Student: The site has a tyrosine on one of its strands, offering both an aromatic ring and a hydroxyl. The target is thioredoxin reductase from Clostridiaceae: MYDIAIIGKGPAGISAAINANARNKKTIIFGGDSRKVLLSPSIPNYPGLPEITGMDFMSRLNEHLYKTDSVFVNKTVIAVYAMGDYFSIQAENDFYEAKKVILTTGVDFKKSIENEDTFLGNGISYCATCDAPLYKGKVVAVVGYNDESIEETKFLSQVCSKVYFVPMTKGNFDFAENVEIIKDVPVKFEGALKAEKLILKKSEVIADGFFVLKDSLPLSSLVPGLEVEGPHVKVNKNMETNIKGLYAAGDVTGKPYQIAKAVGEGQIAALNVSDEIS

The starting minibinder is: GINVKVGANELGEKNAFNIIIIVRDEEGENNIPTLPFVAVIPKKEVKALSVEETTNIIMDRVKERARSKYGAELSEEVLEVVREKTRARLRSL

Computed backbone of the complex, before any changes:
């Protein structure tokens, strides 16, 4: 069992990991590099690093992280379950346990597809490896927002009879014969008791199940019972959420969406959560 | 094998418990996908009802969730493990 699990490997998450390690806490951190940071051509306002590129900044953060004793897992966390005395963290089909959790997942700028929430768990899934057994030999559709969705579509093509792939990302789409690529834009899900159809701008897809594969999941699905304010986790001055032992830091807590703020809140969260662990 | 874990946390602003049940087919032997289930139970109901009555309410919701998500019934063996662990967690509250 880890002392602290950190969900997201951006500036807030790495700051939290560094500070948790300085307090000798057994730490695990999940996720890939911050796309927001990587895409910044210049960061003009981080004290001590004038005009550093986002790529160089992320590289320095990762180098610092790798000098800690933190365990790193490059998998998307799909859920965090507050079990009472500990948290169960689901990353794909793997489960990890920690005494405390810090959410540093950022803000998802991509709007959910209409009725995505309505049919979540009823024909719509965020995890191919979790739910693929439900669709063995059946027809599924994937809305792919990231590079991982390409590999997950290859996996689904080995389980399902047919896979429709709707790319929302650029990439090299080298798939098996039973995968049909549909370059069109999702509009809404339709169905009765479950999602049965995905409406696109120029077409539609009928399938037995739908996978929406993206970097950030809605907070309501990520942490059951988490209190939110719009796209943000509600926190106090100590970075505490409504769930005992669960903290949040960085963009996920609200504006301003700034690297120095994220680093500062990550430190605050890590120091405060460490004081709760004897 | 089938792994079952049951947890609970307080939702202070809702004056309720959030009951978490995780059913895993760790090696795929039973063709059961991972079943995370969440039940929100008001503290008034936990105090007013027996542990057995509260367990029955939660078990009914687990059965309904399994049918709605997976189109299937959980085996009686799995349901009994879930019931026993749920009962134990509720007693600890």
């Amino acid at each position: 069992m880890y002392d602290i699990a950190i969900i997201g490997k951006g500036p807030a998450g790495i700051s939290a990991a560094i500070n948790a390690n300085a307090r000798n806490k057994k730490t695990i951190i999940f996720g890939g590099d911050s796309r927001k940071v990587l895409l910044s051509p210049s960061i003009p306002n981080y004290p001590g690093l004038p005009e550093i590129t986002g790529m160089d900044f992320m590289s320095r953060l990762n180098e610092h992280l790798y000098k800690t004793d933190s365990v790193f897992v490059n998998k998307t966390v799909i859920a965090v379950y507050a079990m009472g005395d500990y948290f169960s963290i689901q990353a794909e089909n793997d489960f990890y346990e920690a005494k405390k959790v810090i959410l540093t997942t950022g803000v998802d700028f991509k709007k959910s597809i209409e009725n995505e929430d309505t049919f979540l768990g009823n024909g719509i899934s965020y995890c191919a490896t979790c739910d693929a057994p439900l669709y063995k030999g059946k027809v599924v559709a994937v809305v792919g927002y990231n590079d991982e969705s390409i590999e997950e579509t290859k996996f689904l093509s080995q389980v399902c009879s047919k896979v429709y792939f709707v790319p929302m990302t650029k990439g090299n789409f080298d798939f098996a014969e039973n995968v049909e690529i549909i370059k069109d834009v999702p509009v809404k899900f339709e169905g009765a008791l479950k999602a049965e159809k995905l409406i696109l701008k120029k077409s539609e897809v009928i399938a037995d199940g739908f996978f929406v594969l993206k970097d950030s999941l809605p907070l309501s699905s990520l942490v059951p019972g988490l209190e939110v304010e719009g796209p943000h986790v509600k926190v106090n001055k100590n970075m505490e959420t409504n769930i005992k032992g669960l903290y949040a830091a960085g963009d996920v807590t609200g504006k301003p969406y700034q690297i120095a703020k994220a680093v500062g809140e990550g430190q605050i969260a890590a120091l405060n959560v460490s004081d709760e662990i004897s | 094998g089938i792994n079952v874990k049951v947890g609970a946390n307080e939702l202070g602003e809702k004056n309720a418990f959030n009951i978490i049940i995780i059913v895993r087919d760790e090696e795929g032997e039973n063709n059961i996908p991972t079943l995370p289930f969440v039940a929100v139970i008001p503290k008034k109901e936990v105090k007013a009802l027996s542990v057995e009555e509260t367990t029955n309410i939660i078990m009914d919701r687990v059965k309904e969730r399994a049918r709605s998500k997976y189109g299937a019934e959980l085996s009686e063996e799995v349901l009994e493990v879930v019931r026993e662990k749920t009962r134990a967690r509720l007693r600890s509250l």

How do they meet?

Tutor: That tyrosine is target Y81. The binder lays its sheet against it and nearby F95, and its first strand makes backbone hydrogen bonds to target M83 and G84. Structures and outcomes here are all computed, not measured, with each effect on binding judged from a predicted interface. Every step makes replacements in the reference, the best binder so far.

Student: What does A8S+N9F do?

Tutor: The calculation favors it, so it becomes the reference. On the first strand, S8 keeps the backbone bonds, while F9 packs against target A82, as the asparagine did, and also reaches I243. Binder N18 trades a hydrogen bond to the target backbone at P224 for one at A82. The ring's extra hydrophobic contact plausibly helps, though neither replacement is tested alone.

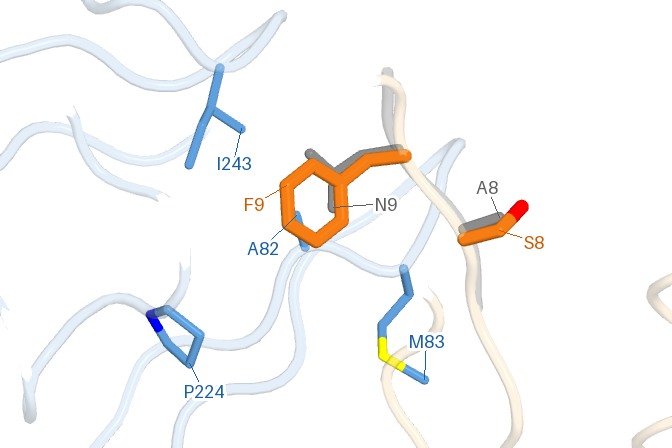
A8S+N9F near target A82, M83, P224 and I243, with old side chains gray, new ones orange and target residues blue. In every panel, a dashed line is a polar contact in that particular model; the discussion ignores those that don't recur across predictions.

Student: And N3L+S8A+P33Y?

Tutor: This is more likely to bind, by the model, and is carried forward. Position 3 has no steady contact either way, A8 bonds only to target M83, and Y33 loses proline's packing on target P133 and L134. Binder T34 gains a hydrogen bond to target Y81, which may offset those losses.

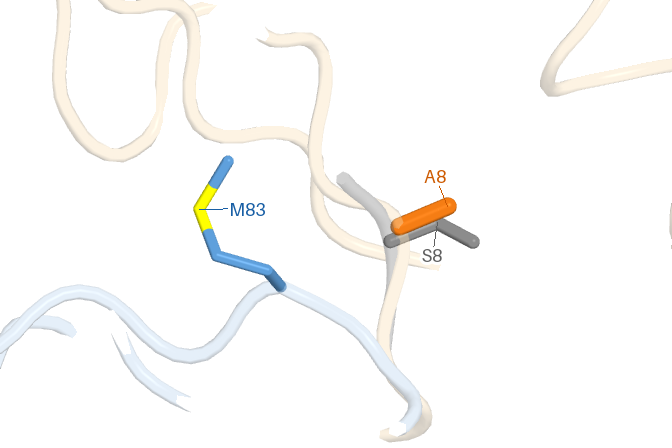
S8A beside target M83.

Student: What about I22Y+K69N?

Tutor: It is disfavored, and the reference stands. Y22, on the second strand, meets target F95 as isoleucine did. In the second helix, N69 only grazes target G121, where lysine packed. Binder I20 and I32 lose target M83 and N93 respectively, so the bulkier tyrosine may disturb its neighbors.

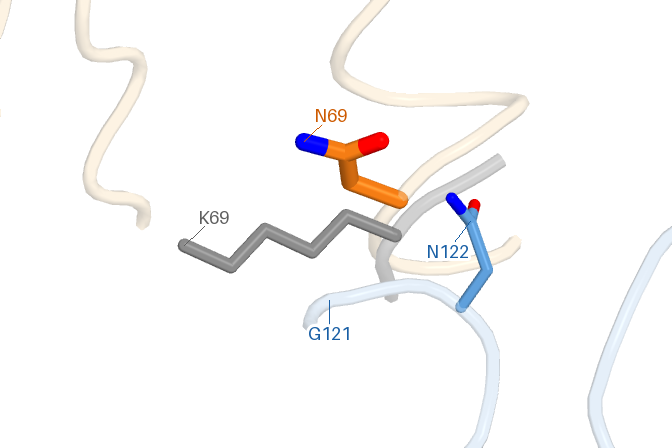
K69N near target G121 and N122.

Student: How does F9L+T34V+F37R+R89E fare?

Tutor: The model makes it far less likely to bind. L9 keeps phenylalanine's partners, but V34 has no hydroxyl for target Y81, and R37, in a loop, loses target G225. E89, in the third helix, gives up arginine's hydrogen bond to the target M83 backbone, and binder A8 loses its bond there too. The lost hydrogen bonds are likely contributors.

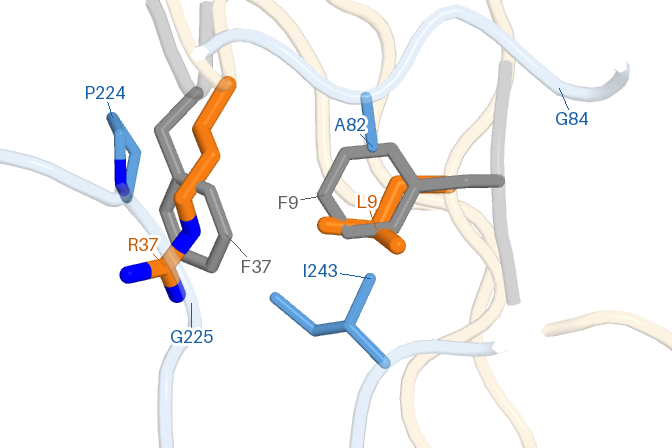
F9L and F37R near target A82, G84, P224, G225 and I243.

Student: What happens with K5M+F37M+K63I+K69Q?

Tutor: It is favored and becomes the reference. M5 gives up a salt bridge to target E97, M37 preserves packing on target P224 and G225, I63 has no steady contact, and Q69 merely brushes target G121. The contacts don't explain the gain, but suggest the salt bridge is dispensable.

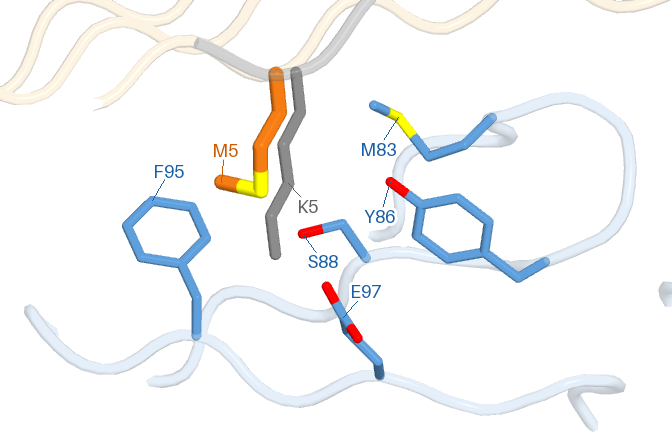
K5M near target M83, S88, F95 and E97.

Student: And I32Q+M37S?

Tutor: The calculation strongly disfavors the pair. Q32, on the third strand, stays against target F95 and swaps packing on N93 for a bond to its backbone. Little S37 scarcely reaches target P224, and binder A8 loses its backbone bond. Position 37 may need a sizable nonpolar side chain to cover that target loop.

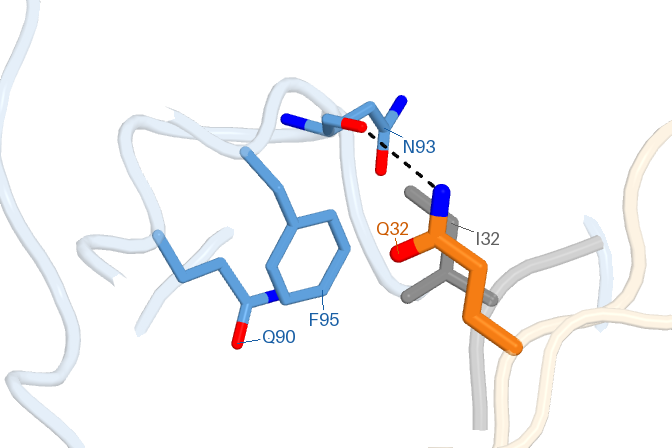
I32Q near target Q90, N93 and F95.

Student: What about M5F+V6I+F9L+N30S?

Tutor: Binding is much less likely, by the model. No reliable pose emerges, so the new contacts are unknown. Of the replaced residues, only F9 packed firmly, against target A82 and I243. Leucine may fill that spot less well, but the other replacements could also be responsible.

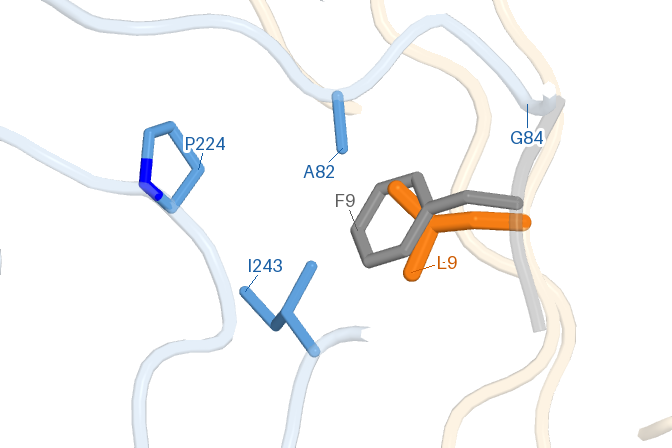
F9L near target A82, G84, P224 and I243.

Student: And F9L+L11Q+M37F+S68F?

Tutor: It is heavily disfavored, with no dependable placement. Phenylalanine at 37 served in earlier references, and S68 hardly touched the target. I suspect the loss of the F9 ring, or polar glutamine where L11 lay against target G225.

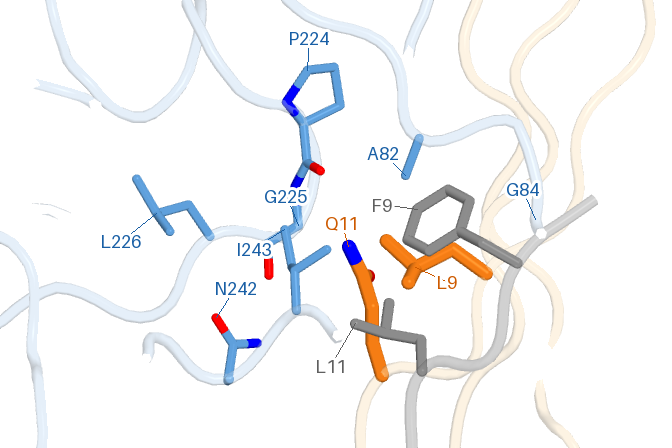
F9L and L11Q near target A82, G225, N242 and I243.

Student: What does M5F+L11Y give?

Tutor: A design far less likely to bind, by the model, and again no trustworthy pose. M5 skimmed target M83, S88 and E97, while L11 rested on G225. Either new ring might crowd the first strand's approach.

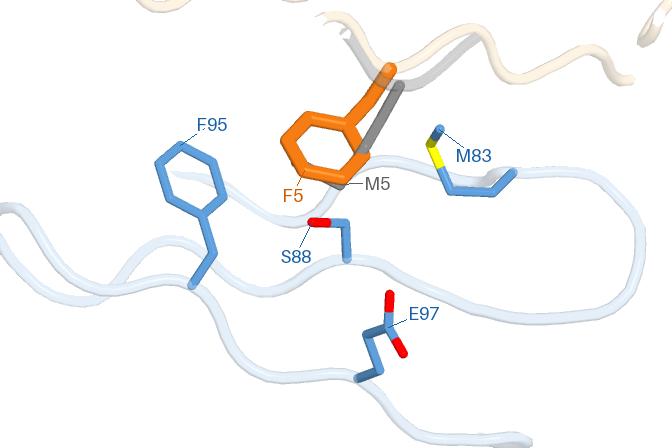
M5F near target M83, S88, F95 and E97.

Student: How about A8H+F9M+N18L+T34D?

Tutor: The calculation goes strongly against it, and cannot place the binder with confidence. Leucine lacks the amide with which N18 can bond to the target A82 backbone, and aspartate puts a charge where T34 met target Y81. Position 8 also grows and position 9 loses its ring, so the cause is unresolved.

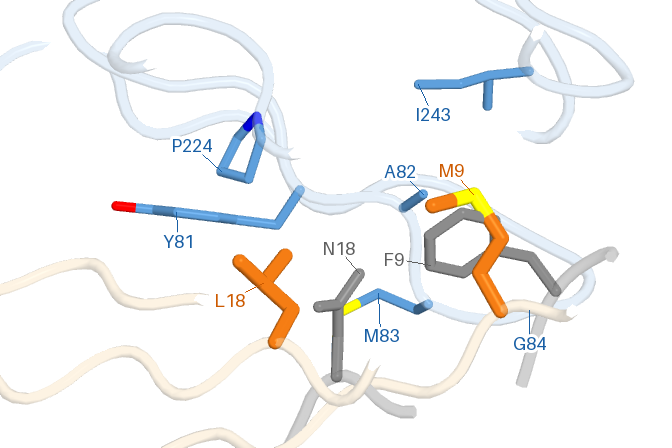
N18L and F9M near target Y81, A82, M83 and I243.

Student: And A8V+N18Q+P36Q+Q69R?

Tutor: It is much less likely to bind, by the model. The pose shifts. V8 keeps its backbone bond and R69 gains a salt bridge to target D131, but the longer Q18 loses the bond to target A82, and Q36 loses proline's contact with target P224. Binder I20 and I32 leave target F95. New contacts, including hydrogen bonds to target N93, apparently don't compensate.

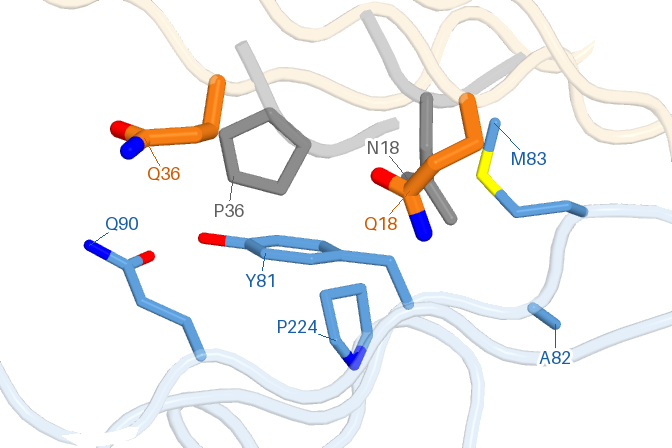
N18Q and P36Q near target Y81, A82, M83 and P224.

Student: What about A8P+N18L+Y70F?

Tutor: This is strongly disfavored, and its pose is uncertain. Y70 had no steady contact. Proline lacks a backbone NH and could disrupt the pairing of position 8 with target M83, while leucine removes the N18 amide.

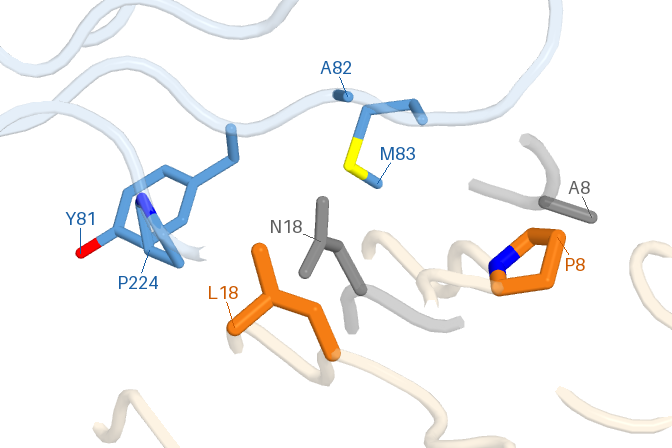
N18L and A8P near target Y81, A82, M83 and P224.

Student: And I20E+R89S?

Tutor: The model finds binding far less likely and offers no firm pose. I20 packed against target Y81 and F95, where burying a glutamate is probably costly. Serine is also presumably too short to keep arginine's bond to target M83.

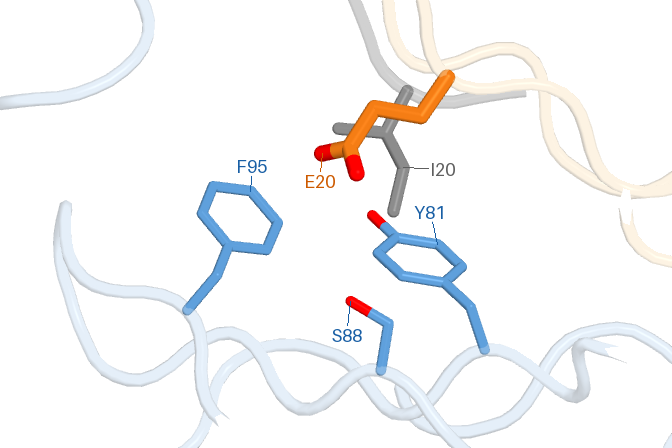
I20E near target Y81, S88 and F95.

Student: How does M5K+F9N+L11V+S68N do?

Tutor: It is disfavored. K5 restores the salt bridge to target E97, but N9 loses target I243 and the shorter V11 leaves target G225. N68, like serine, just grazes target N122. Binder N18 also loses target Y81, and R89 its bond to target M83. The salt bridge seems not to repay these losses.

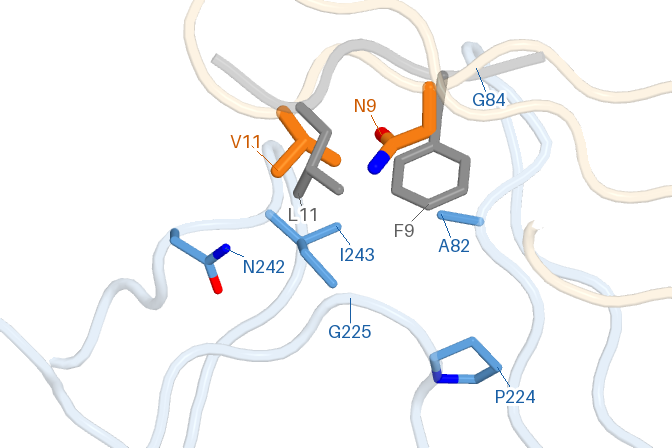
F9N and L11V near target A82, G225, N242 and I243.

Student: And G7M+A8W?

Tutor: The calculation disfavors it by a wide margin, with no convincing pose. Both small residues lay by target M83, so the added bulk may keep the backbones apart.

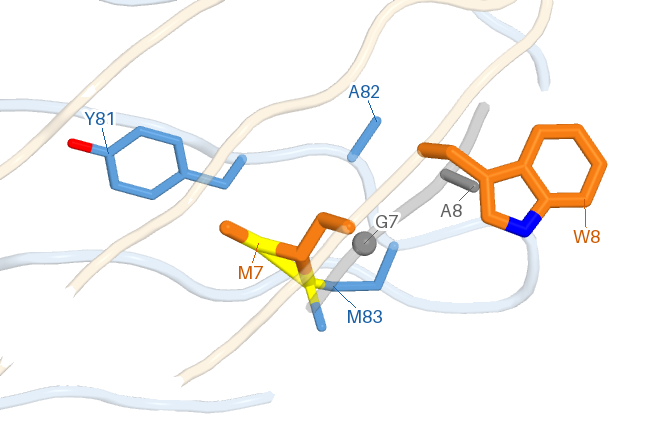
G7M and A8W near target Y81, A82 and M83.

Student: Which design comes out best?

Tutor: The reference from the fifth step, carrying N3L+K5M+N9F+P33Y+F37M+K63I+K69Q. Its predicted interface is confident, and by the model it is far more likely to bind than the start: GILVMVGAFELGEKNAFNIIIIVRDEEGENNIYTLPMVAVIPKKEVKALSVEETTNIIMDRVIERARSQYGAELSEEVLEVVREKTRARLRSL

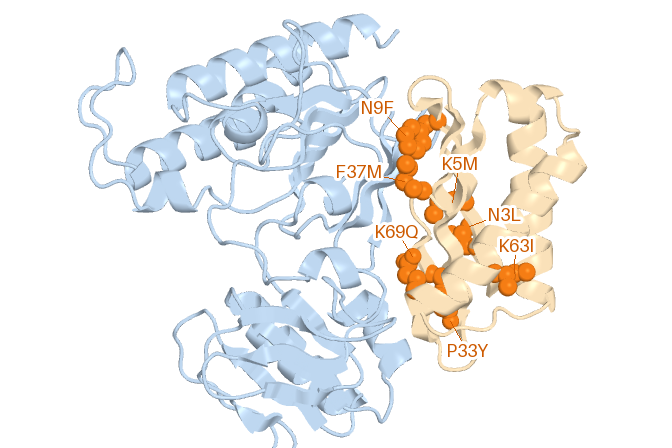
The final complex, with the target pale blue, the binder pale orange and side chains that differ from the start as orange spheres.

Student: So what does this target want?

Tutor: Replacements came in groups, so individual roles are inferred. The predictions favor a binder strand with small residues at 7 and 8, bonded to the target M83 backbone, followed by F9 against target A82 and I243. They favor isoleucines at 20, 22 and 32 over target F95, and nonpolar L11, P36 and methionine or phenylalanine at 37 on the target P224–G225 loop. Binder N18, T34 and R89 supply hydrogen bonds to target A82, Y81 and M83 respectively. The predictions argue against bulk or proline at 8, losing the ring at 9, charges against the target's aromatic rings, and trading that packing for peripheral salt bridges.